# Side-chain swaps in an antibody Fv against an HTH merR-type domain-containing protein

The target is an HTH merR-type domain-containing protein: MRIGELCAKTGLSKETVRYYERQGLLENIPQPNRSNNYKVYSAVDLQRLNMIKHAKMLGFTLAEIAEVLAVWVDDKFTAEQKQASLRRKLQQLEEKEAALTELRARMKNALNKVGQPCVDAF

The starting Fv, with heavy (H:) and light (L:) chains each numbered sequentially, is: VH: EVQLVQSGAEVKKPGESLKISCKGSGYIFTNYFMGWVRQMPGKGLEWMGIIYPKNSNTRYSPSFQGQVTISADKSITTAYLQWSSLKASDTAMYYCARGLPPIGFSYWGQGTLVTVSS VL: DIVMTQTPLSSPVTLGQPASISCRSSQSLQYLFNDIFLSWLQQRPGQPPRLLIYDASKRASGVPDRFSGSGAGTDFTLKISRVEAEDVGVYYCMQTFDYPFTFGGGTKVEIK

Predicted starting complex, target first:
Amino acid sequence: MRIGELCAKTGLSKETVRYYERQGLLENIPQPNRSNNYKVYSAVDLQRLNMIKHAKMLGFTLAEIAEVLAVWVDDKFTAEQKQASLRRKLQQLEEKEAALTELRARMKNALNKVGQPCVDAF
Amino acid sequence: EVQLVQSGAEVKKPGESLKISCKGSGYIFTNYFMGWVRQMPGKGLEWMGIIYPKNSNTRYSPSFQGQVTISADKSITTAYLQWSSLKASDTAMYYCARGLPPIGFSYWGQGTLVTVSS
Amino acid sequence: DIVMTQTPLSSPVTLGQPASISCRSSQSLQYLFNDIFLSWLQQRPGQPPRLLIYDASKRASGVPDRFSGSGAGTDFTLKISRVEAEDVGVYYCMQTFDYPFTFGGGTKVEIK
């Protein structure tokens, strides 16, 4: 598919798609008479972009996403290697949940102290 | 285990051609960028360019554009840096490095010393 | 091209004492809120460079926890909490935000 269809299906801008491509996050398929408007993107590229989009919404960095993408889209990795990668990401997610829970508790404490001078809520 | 093994040291004269190599192993060669870095004697690091071996897409830093050619042969998991006509100012240590921009370049070759003198 | 400026050029340090290295970029290396395309490299004498820190603050595999990175936008810091003899070498910041990738000028860490 061309970049216009890819943007429509993902909701991402052309600028964002091209940036992710430059950062090595997409499967870039060569074209013989190529310009940027004539690049053909694969179903794997669509899958990668949707994964990046959803992971970014959950607060993952591109570095954290890149660590997983190579393992998940490469057919040379075993089920054990993919499982190990998922466990590492689950642990990272659990750490983010714990940090968010802590932040939420601190905000609740700040709300109880509204109007007090020198509030040290964070 | 990820390894990048570079070709051996070279002693050349100005005007000669040269192609040095960097063989990657222990990882999927086509999933990562391979970059080339110059270090002139007693100087810092200079990024020369990169290649994405999956499609051979290359990018050169402006000062190296047209001065060198970066290529790869994915069938033997090897990247190359080549000059058509060496200059004395090309005397330097040359490193290859594997990575992706978001996660950095975590694996480096041992370096190839190129000496160009008349 | 993004210019990377490191200070100091040389950092002589007593064993066991902290060292701090500053890096400033000519433009932001930040994409959105939490993506920072800044790495720190160590080059020991006679050796190739080694990645210490990526994403401004994440330690690469096998890097001791005495190394820490911080910063955002254009200002970044590498800290060594207790300098050891094996930490002697030159340290470089590197941006991978945009092409061409560029390095700082390097900071030499040496033992007094």

All structures and binding outcomes here are computed predictions, and none has been measured.

## Round 1: L:p.Tyr99Ile

Binding to the target under L:p.Tyr99Ile is predicted to be impaired. L:Tyr99 rests against target Arg22 and hydrogen-bonds to its backbone. The variant has no reliably modelled pose, but isoleucine lacks both the flat ring and the hydroxyl, so it probably suits the arginine less well. The starting design remains the baseline.

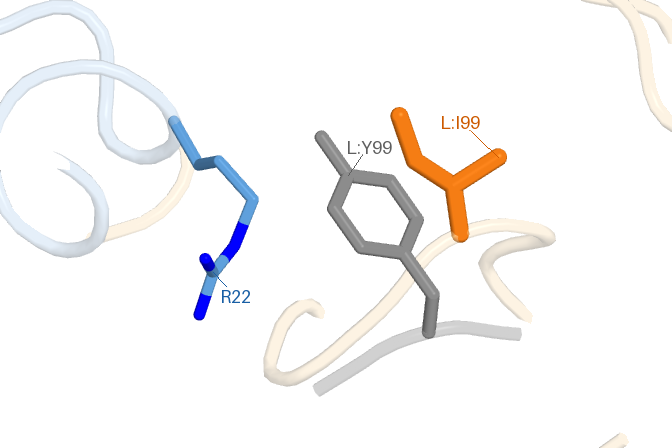
L:p.Tyr99Ile beside target Arg22, with the old side chain gray, the new one orange and the target blue. These views use one predicted model apiece and draw its polar contacts as dashes; the text goes by what most predictions agree on, which may be fewer bonds.

## Round 2: L:p.Tyr31Trp, L:p.Leu32Tyr and L:p.Asp35Pro

Predicted binding with L:p.Tyr31Trp, L:p.Leu32Tyr and L:p.Asp35Pro worsens sharply. In the baseline, L:Tyr31 lies against target Tyr19, Tyr20 and Leu62, while L:Leu32 only grazes target Lys56. L:Asp35 forms a salt bridge with that lysine and a hydrogen bond to the backbone of target Leu62.

Proline can make neither bond and restricts the loop's shape. That makes it a suspect, but the variant's pose is uncertain and the three swaps cannot be separated. None is kept.

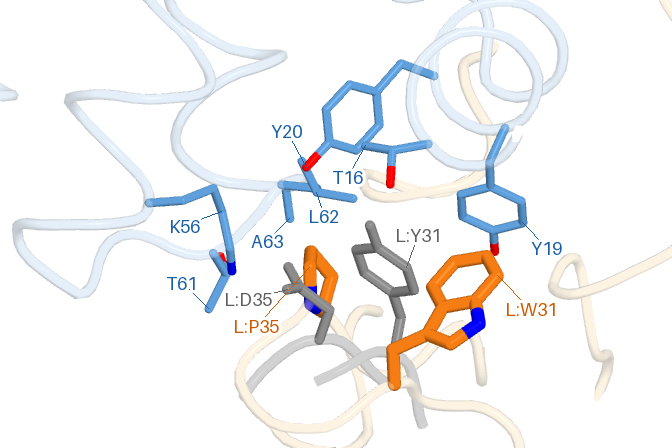
L:p.Tyr31Trp and L:p.Asp35Pro laid onto the baseline pose, near target Tyr19, Tyr20, Lys56 and Leu62.

## Round 3: L:p.Phe37Ile

When L:p.Phe37Ile is introduced, the modelled complex is tighter. L:Phe37 presses against target Tyr19 and Gln23, which the smaller isoleucine only brushes.

Elsewhere, hydrogen bonds appear from H:Asn31 to the backbone of target Ala70 and from L:Tyr31 to target Tyr20. H:Leu100 trades target Gly24 for Ala66, and L:Asp55 leaves target Ala63. Removing bulk may let the other loops settle more favorably. This variant becomes the baseline.

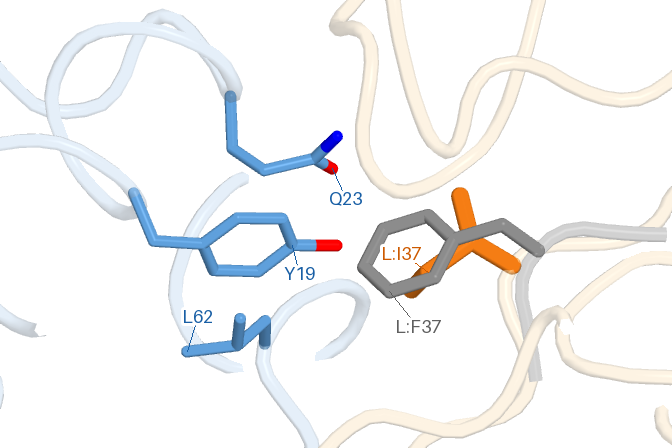
L:p.Phe37Ile with target Tyr19, Gln23 and Leu62.

## Round 4: H:p.Asn57Arg, H:p.Leu100Arg and L:p.Asp35Leu

Bearing H:p.Asn57Arg, H:p.Leu100Arg and L:p.Asp35Leu, the binder is expected to bind far less strongly. In the baseline, H:Asn57 hydrogen-bonds to target Asn28, H:Leu100 covers target Ala66 and Ala70, and L:Asp35 pairs with target Lys56.

No dependable pose emerges. Placing a charge against two alanines and removing a salt bridge are both plausible costs, though neither is tested alone. The baseline stands.

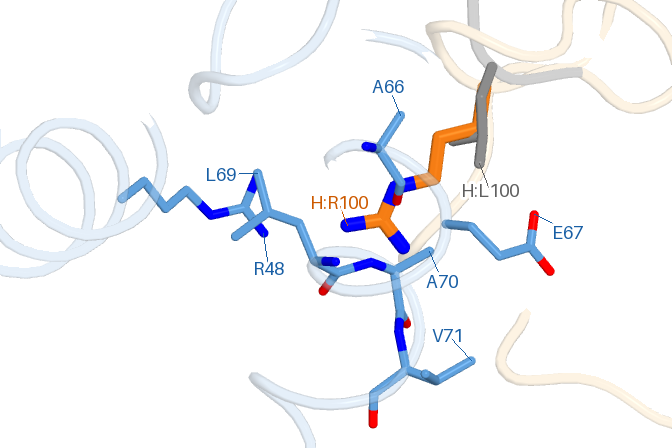
H:p.Leu100Arg laid onto the baseline pose, near target Ala66, Glu67 and Ala70.

## Round 5: H:p.Pro101Gln

The predicted effect of H:p.Pro101Gln is that binding gets much weaker. H:Pro101, the first of two consecutive prolines in CDR-H3, sits against target Gln23. The variant cannot be placed with confidence, and that one contact hardly explains so large a drop. Proline may hold the loop in a shape that flexible glutamine cannot maintain. The swap is dropped.

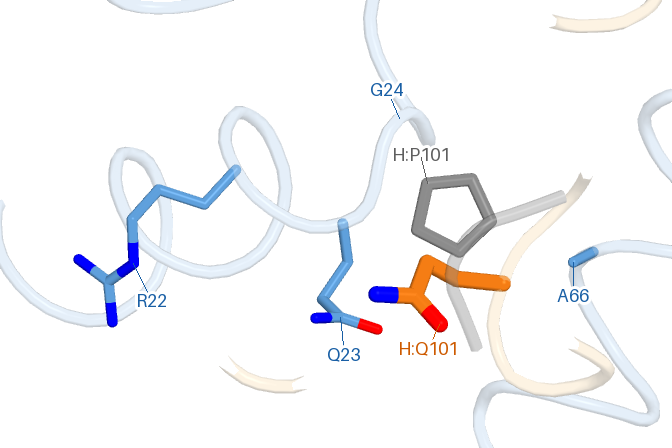
H:p.Pro101Gln laid onto the baseline pose, near target Arg22, Gln23, Gly24 and Ala66.

## Round 6: H:p.Tyr52Ser, H:p.Asn57Arg and H:p.Ile103Asp

Computed binding under H:p.Tyr52Ser, H:p.Asn57Arg and H:p.Ile103Asp is severely impaired. Beforehand, H:Tyr52 leans on target Glu27, H:Asn57 meets target Asn28 and Ile29, and H:Ile103 lies across target Ala63 and Glu67.

Serine gives up the ring's surface, arginine may crowd the target loop, and aspartate would bring a negative charge near a glutamate. Without a trustworthy pose, any of these could be responsible. The baseline is unchanged.

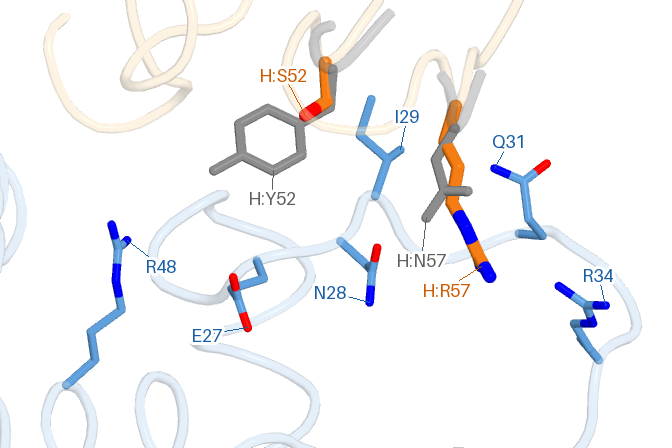
H:p.Asn57Arg and H:p.Tyr52Ser with target Glu27, Asn28 and Ile29.

## Round 7: H:p.Phe29Leu, H:p.Ile103Thr and L:p.Leu32Phe

Modelled binding with H:p.Phe29Leu, H:p.Ile103Thr and L:p.Leu32Phe worsens. Neither H:Phe29 nor H:Leu29 touches the target consistently. H:Thr103 keeps isoleucine's contact with target Ala63 but loses Glu67, and H:Asn31 loses its bond to target Ala70. L:Phe32 meets target Lys56 more fully than leucine does, apparently without offsetting those losses. All three swaps are set aside.

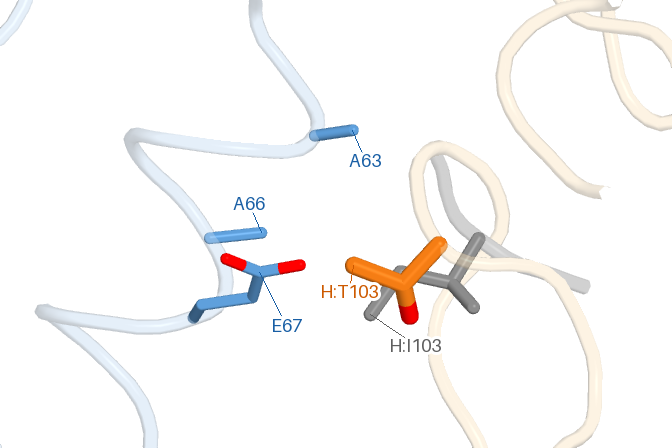
H:p.Ile103Thr with target Ala63, Ala66 and Glu67.

## Round 8: H:p.Asn57Gln

When H:p.Asn57Gln is introduced, the complex is predicted to be tighter. This CDR-H2 position keeps its hydrogen bond to target Asn28 and its contact with Ile29. One methylene longer, glutamine also lies along target Asn28 and bonds to the backbone of Ile29.

Nearby, H:Asn55 gains a hydrogen bond to target Asn28, while H:Lys54 loses its salt bridge to target Glu27. The same amide with more reach seems to fit this target loop better. The swap joins the baseline.

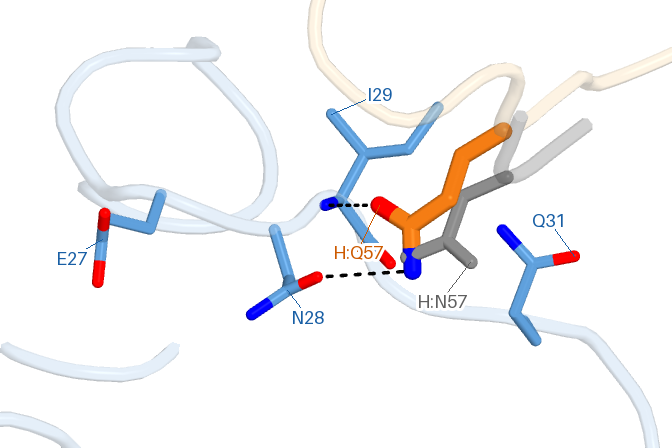
H:p.Asn57Gln with target Glu27, Asn28, Ile29 and Gln31.

## Round 9: H:p.Phe33Asp

Bearing H:p.Phe33Asp, the binder is expected to bind less strongly. In CDR-H1, H:Phe33 covers target Gly24 and Ile29, whereas aspartate scarcely reaches the isoleucine. H:Ile50 and H:Tyr52 pick up contacts, but H:Asn55 and L:Tyr99 each lose a hydrogen bond. A short, charged side chain is probably a poor match for this uncharged patch. The baseline keeps phenylalanine.

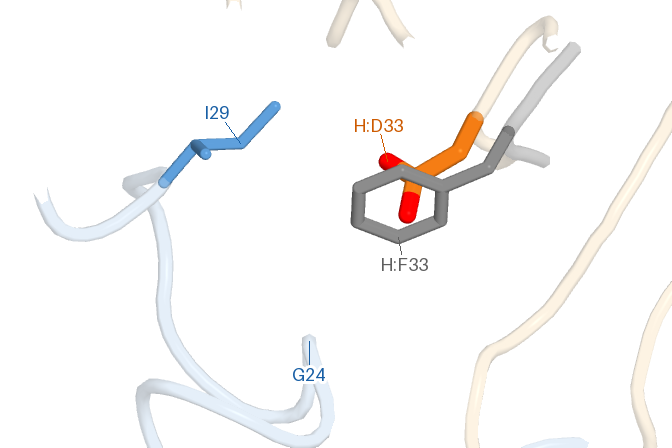
H:p.Phe33Asp with target Gly24 and Ile29.

## Round 10: L:p.Tyr99Asn

The computed effect of L:p.Tyr99Asn is that binding gets weaker. Asparagine only skims target Arg22 and loses tyrosine's bond to its backbone. The binder shifts, bringing H:Arg59 close to the like charge of target Arg22 and drawing H:Asn31 off target Ala70. Since neither nonpolar isoleucine nor polar asparagine substitutes well, the size and flat face of tyrosine probably matter. The baseline stays.

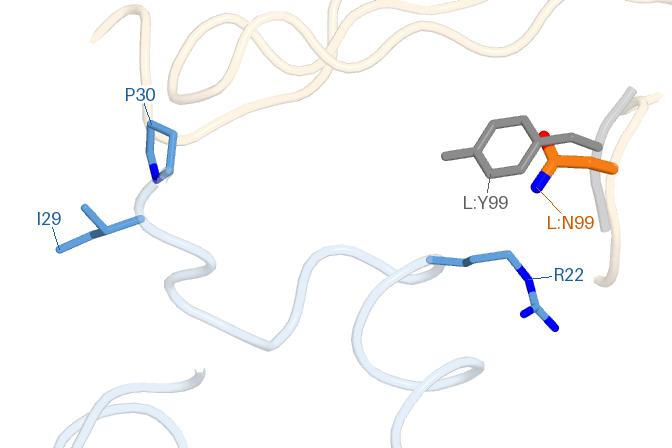
L:p.Tyr99Asn with target Arg22, Ile29 and Pro30.

## Round 11: L:p.Lys58His

Predicted binding under L:p.Lys58His is roughly preserved. In CDR-L2, L:Lys58 forms a salt bridge with target Glu64, while histidine makes no lasting contact. The bridge appears to contribute little, as often happens when water competes for both charges. With no clear gain, the baseline retains lysine.

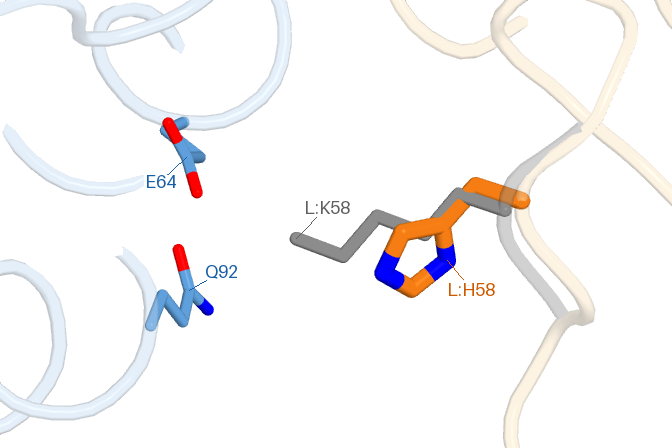
L:p.Lys58His with target Glu64 and Gln92.

## Round 12: H:p.Ile28Tyr, H:p.Ile50Leu and H:p.Asn55Arg

Modelled binding with H:p.Ile28Tyr, H:p.Ile50Leu and H:p.Asn55Arg improves. Where H:Ile28 touches target Lys76 and Phe77, tyrosine settles on target Val71 and Val73. H:Leu50, like the isoleucine it replaces, hardly meets target Ile29. H:Arg55 exchanges asparagine's hydrogen bonds to target Glu27 and Asn28 for a salt bridge with Glu27.

Meanwhile, H:Tyr52 gains contact with target Ile29, and L:Tyr31 moves from target Tyr20 and Leu62 to Glu15 and Thr16. The ring against two valines and the new charge pair may both help, but the credit belongs to the set. All three swaps enter the baseline.

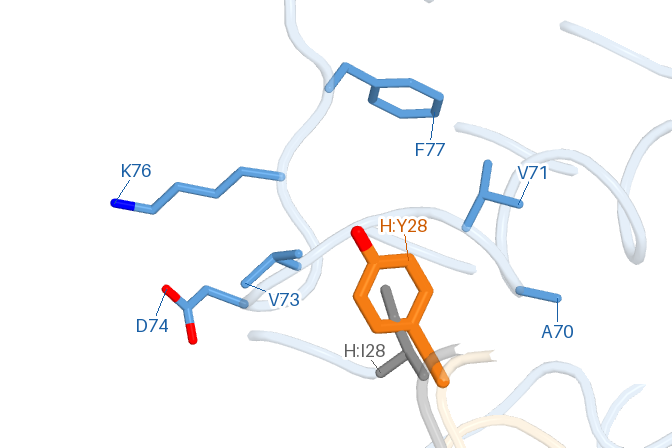
H:p.Ile28Tyr with target Val71, Val73, Lys76 and Phe77.

## Round 13: H:p.Arg55Asn, H:p.Gln57Asn and L:p.Phe33Asp

When H:p.Arg55Asn, H:p.Gln57Asn and L:p.Phe33Asp are introduced, the predicted complex is weaker. H:Asn55 bonds to the backbone of target Glu27 in place of the salt bridge. H:Asn57 still touches target Ile29 but lacks both of glutamine's hydrogen bonds. L:Asp33 loses the ring's contact with target Lys56 and forms no steady salt bridge, so an opposite charge alone does not ensure pairing. Each loss may contribute, and the baseline stands.

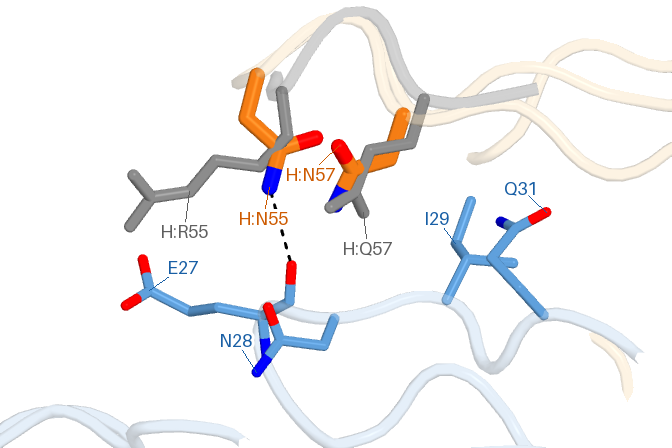
H:p.Gln57Asn and H:p.Arg55Asn with target Glu27, Asn28 and Ile29.

## Round 14: H:p.Arg59Lys, L:p.Leu32Arg and L:p.Tyr99Arg

Bearing H:p.Arg59Lys, L:p.Leu32Arg and L:p.Tyr99Arg, the binder is expected to bind less strongly. H:Arg59 bonds to the backbone of target Pro30 and rests on Pro32, and lysine does neither. L:Arg32 turns a glancing contact with target Thr16 into a hydrogen bond. L:Arg99 still meets target Arg22, but now with a like charge, and loses target Pro30.

The pose shifts, adding CDR-H2 contacts while pulling H:Tyr28 off the target valines. Repulsion and lost packing plausibly outweigh the gains, though no swap is isolated. None is carried forward.

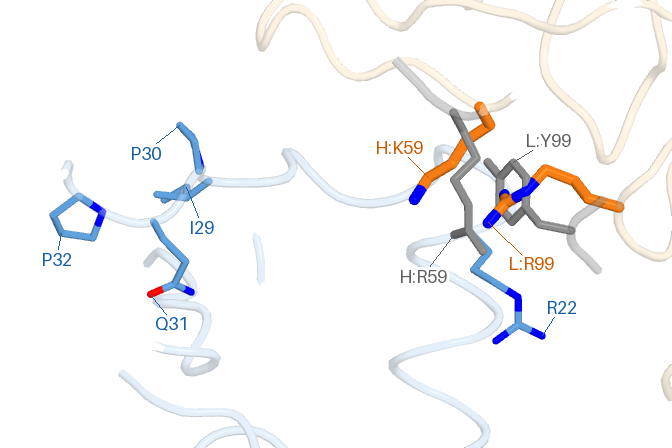
L:p.Tyr99Arg and H:p.Arg59Lys with target Arg22, Pro30 and Pro32.

## The resulting design

The best design in the series carries L:p.Phe37Ile, H:p.Asn57Gln, H:p.Ile28Tyr, H:p.Ile50Leu and H:p.Asn55Arg, and is predicted to bind far more strongly than the start.

Its sequence is: VH: EVQLVQSGAEVKKPGESLKISCKGSGYYFTNYFMGWVRQMPGKGLEWMGLIYPKRSQTRYSPSFQGQVTISADKSITTAYLQWSSLKASDTAMYYCARGLPPIGFSYWGQGTLVTVSS VL: DIVMTQTPLSSPVTLGQPASISCRSSQSLQYLFNDIILSWLQQRPGQPPRLLIYDASKRASGVPDRFSGSGAGTDFTLKISRVEAEDVGVYYCMQTFDYPFTFGGGTKVEIK

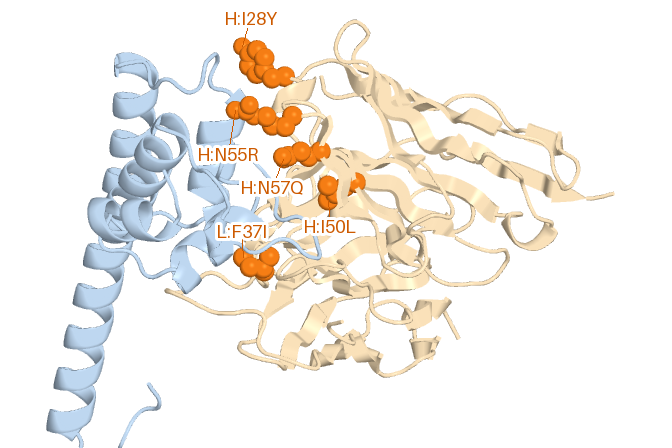
The whole final complex, with the target pale blue, the binder pale orange and side chains that differ from the start as orange spheres.

## What this target wants from a binder

The single swaps give the clearest guidance. The predictions favor rigid H:Pro101 and compact L:Ile37 beside target Gln23, aromatic H:Phe33 over target Gly24 and Ile29, and aromatic L:Tyr99 against target Arg22. They also favor the longer amide of H:Gln57 at target Asn28 and Ile29.

Grouped swaps give more tentative support to nonpolar H:Leu100 and H:Ile103 near the target's alanine-bearing helix, and to H:Tyr28 on target Val71 and Val73. The same holds for three charged residues: L:Asp35 facing target Lys56, H:Arg55 facing target Glu27, and H:Arg59 reaching the backbone of target Pro30. The salt bridge from L:Lys58 looks dispensable.

The predictions argue against loosening CDR-H3 or replacing the rings of H:Phe33 and L:Tyr99 with smaller side chains. Less certainly, they disfavor charges at the nonpolar CDR-H3 positions, arginine in place of H:Gln57, and a positive charge beside target Arg22.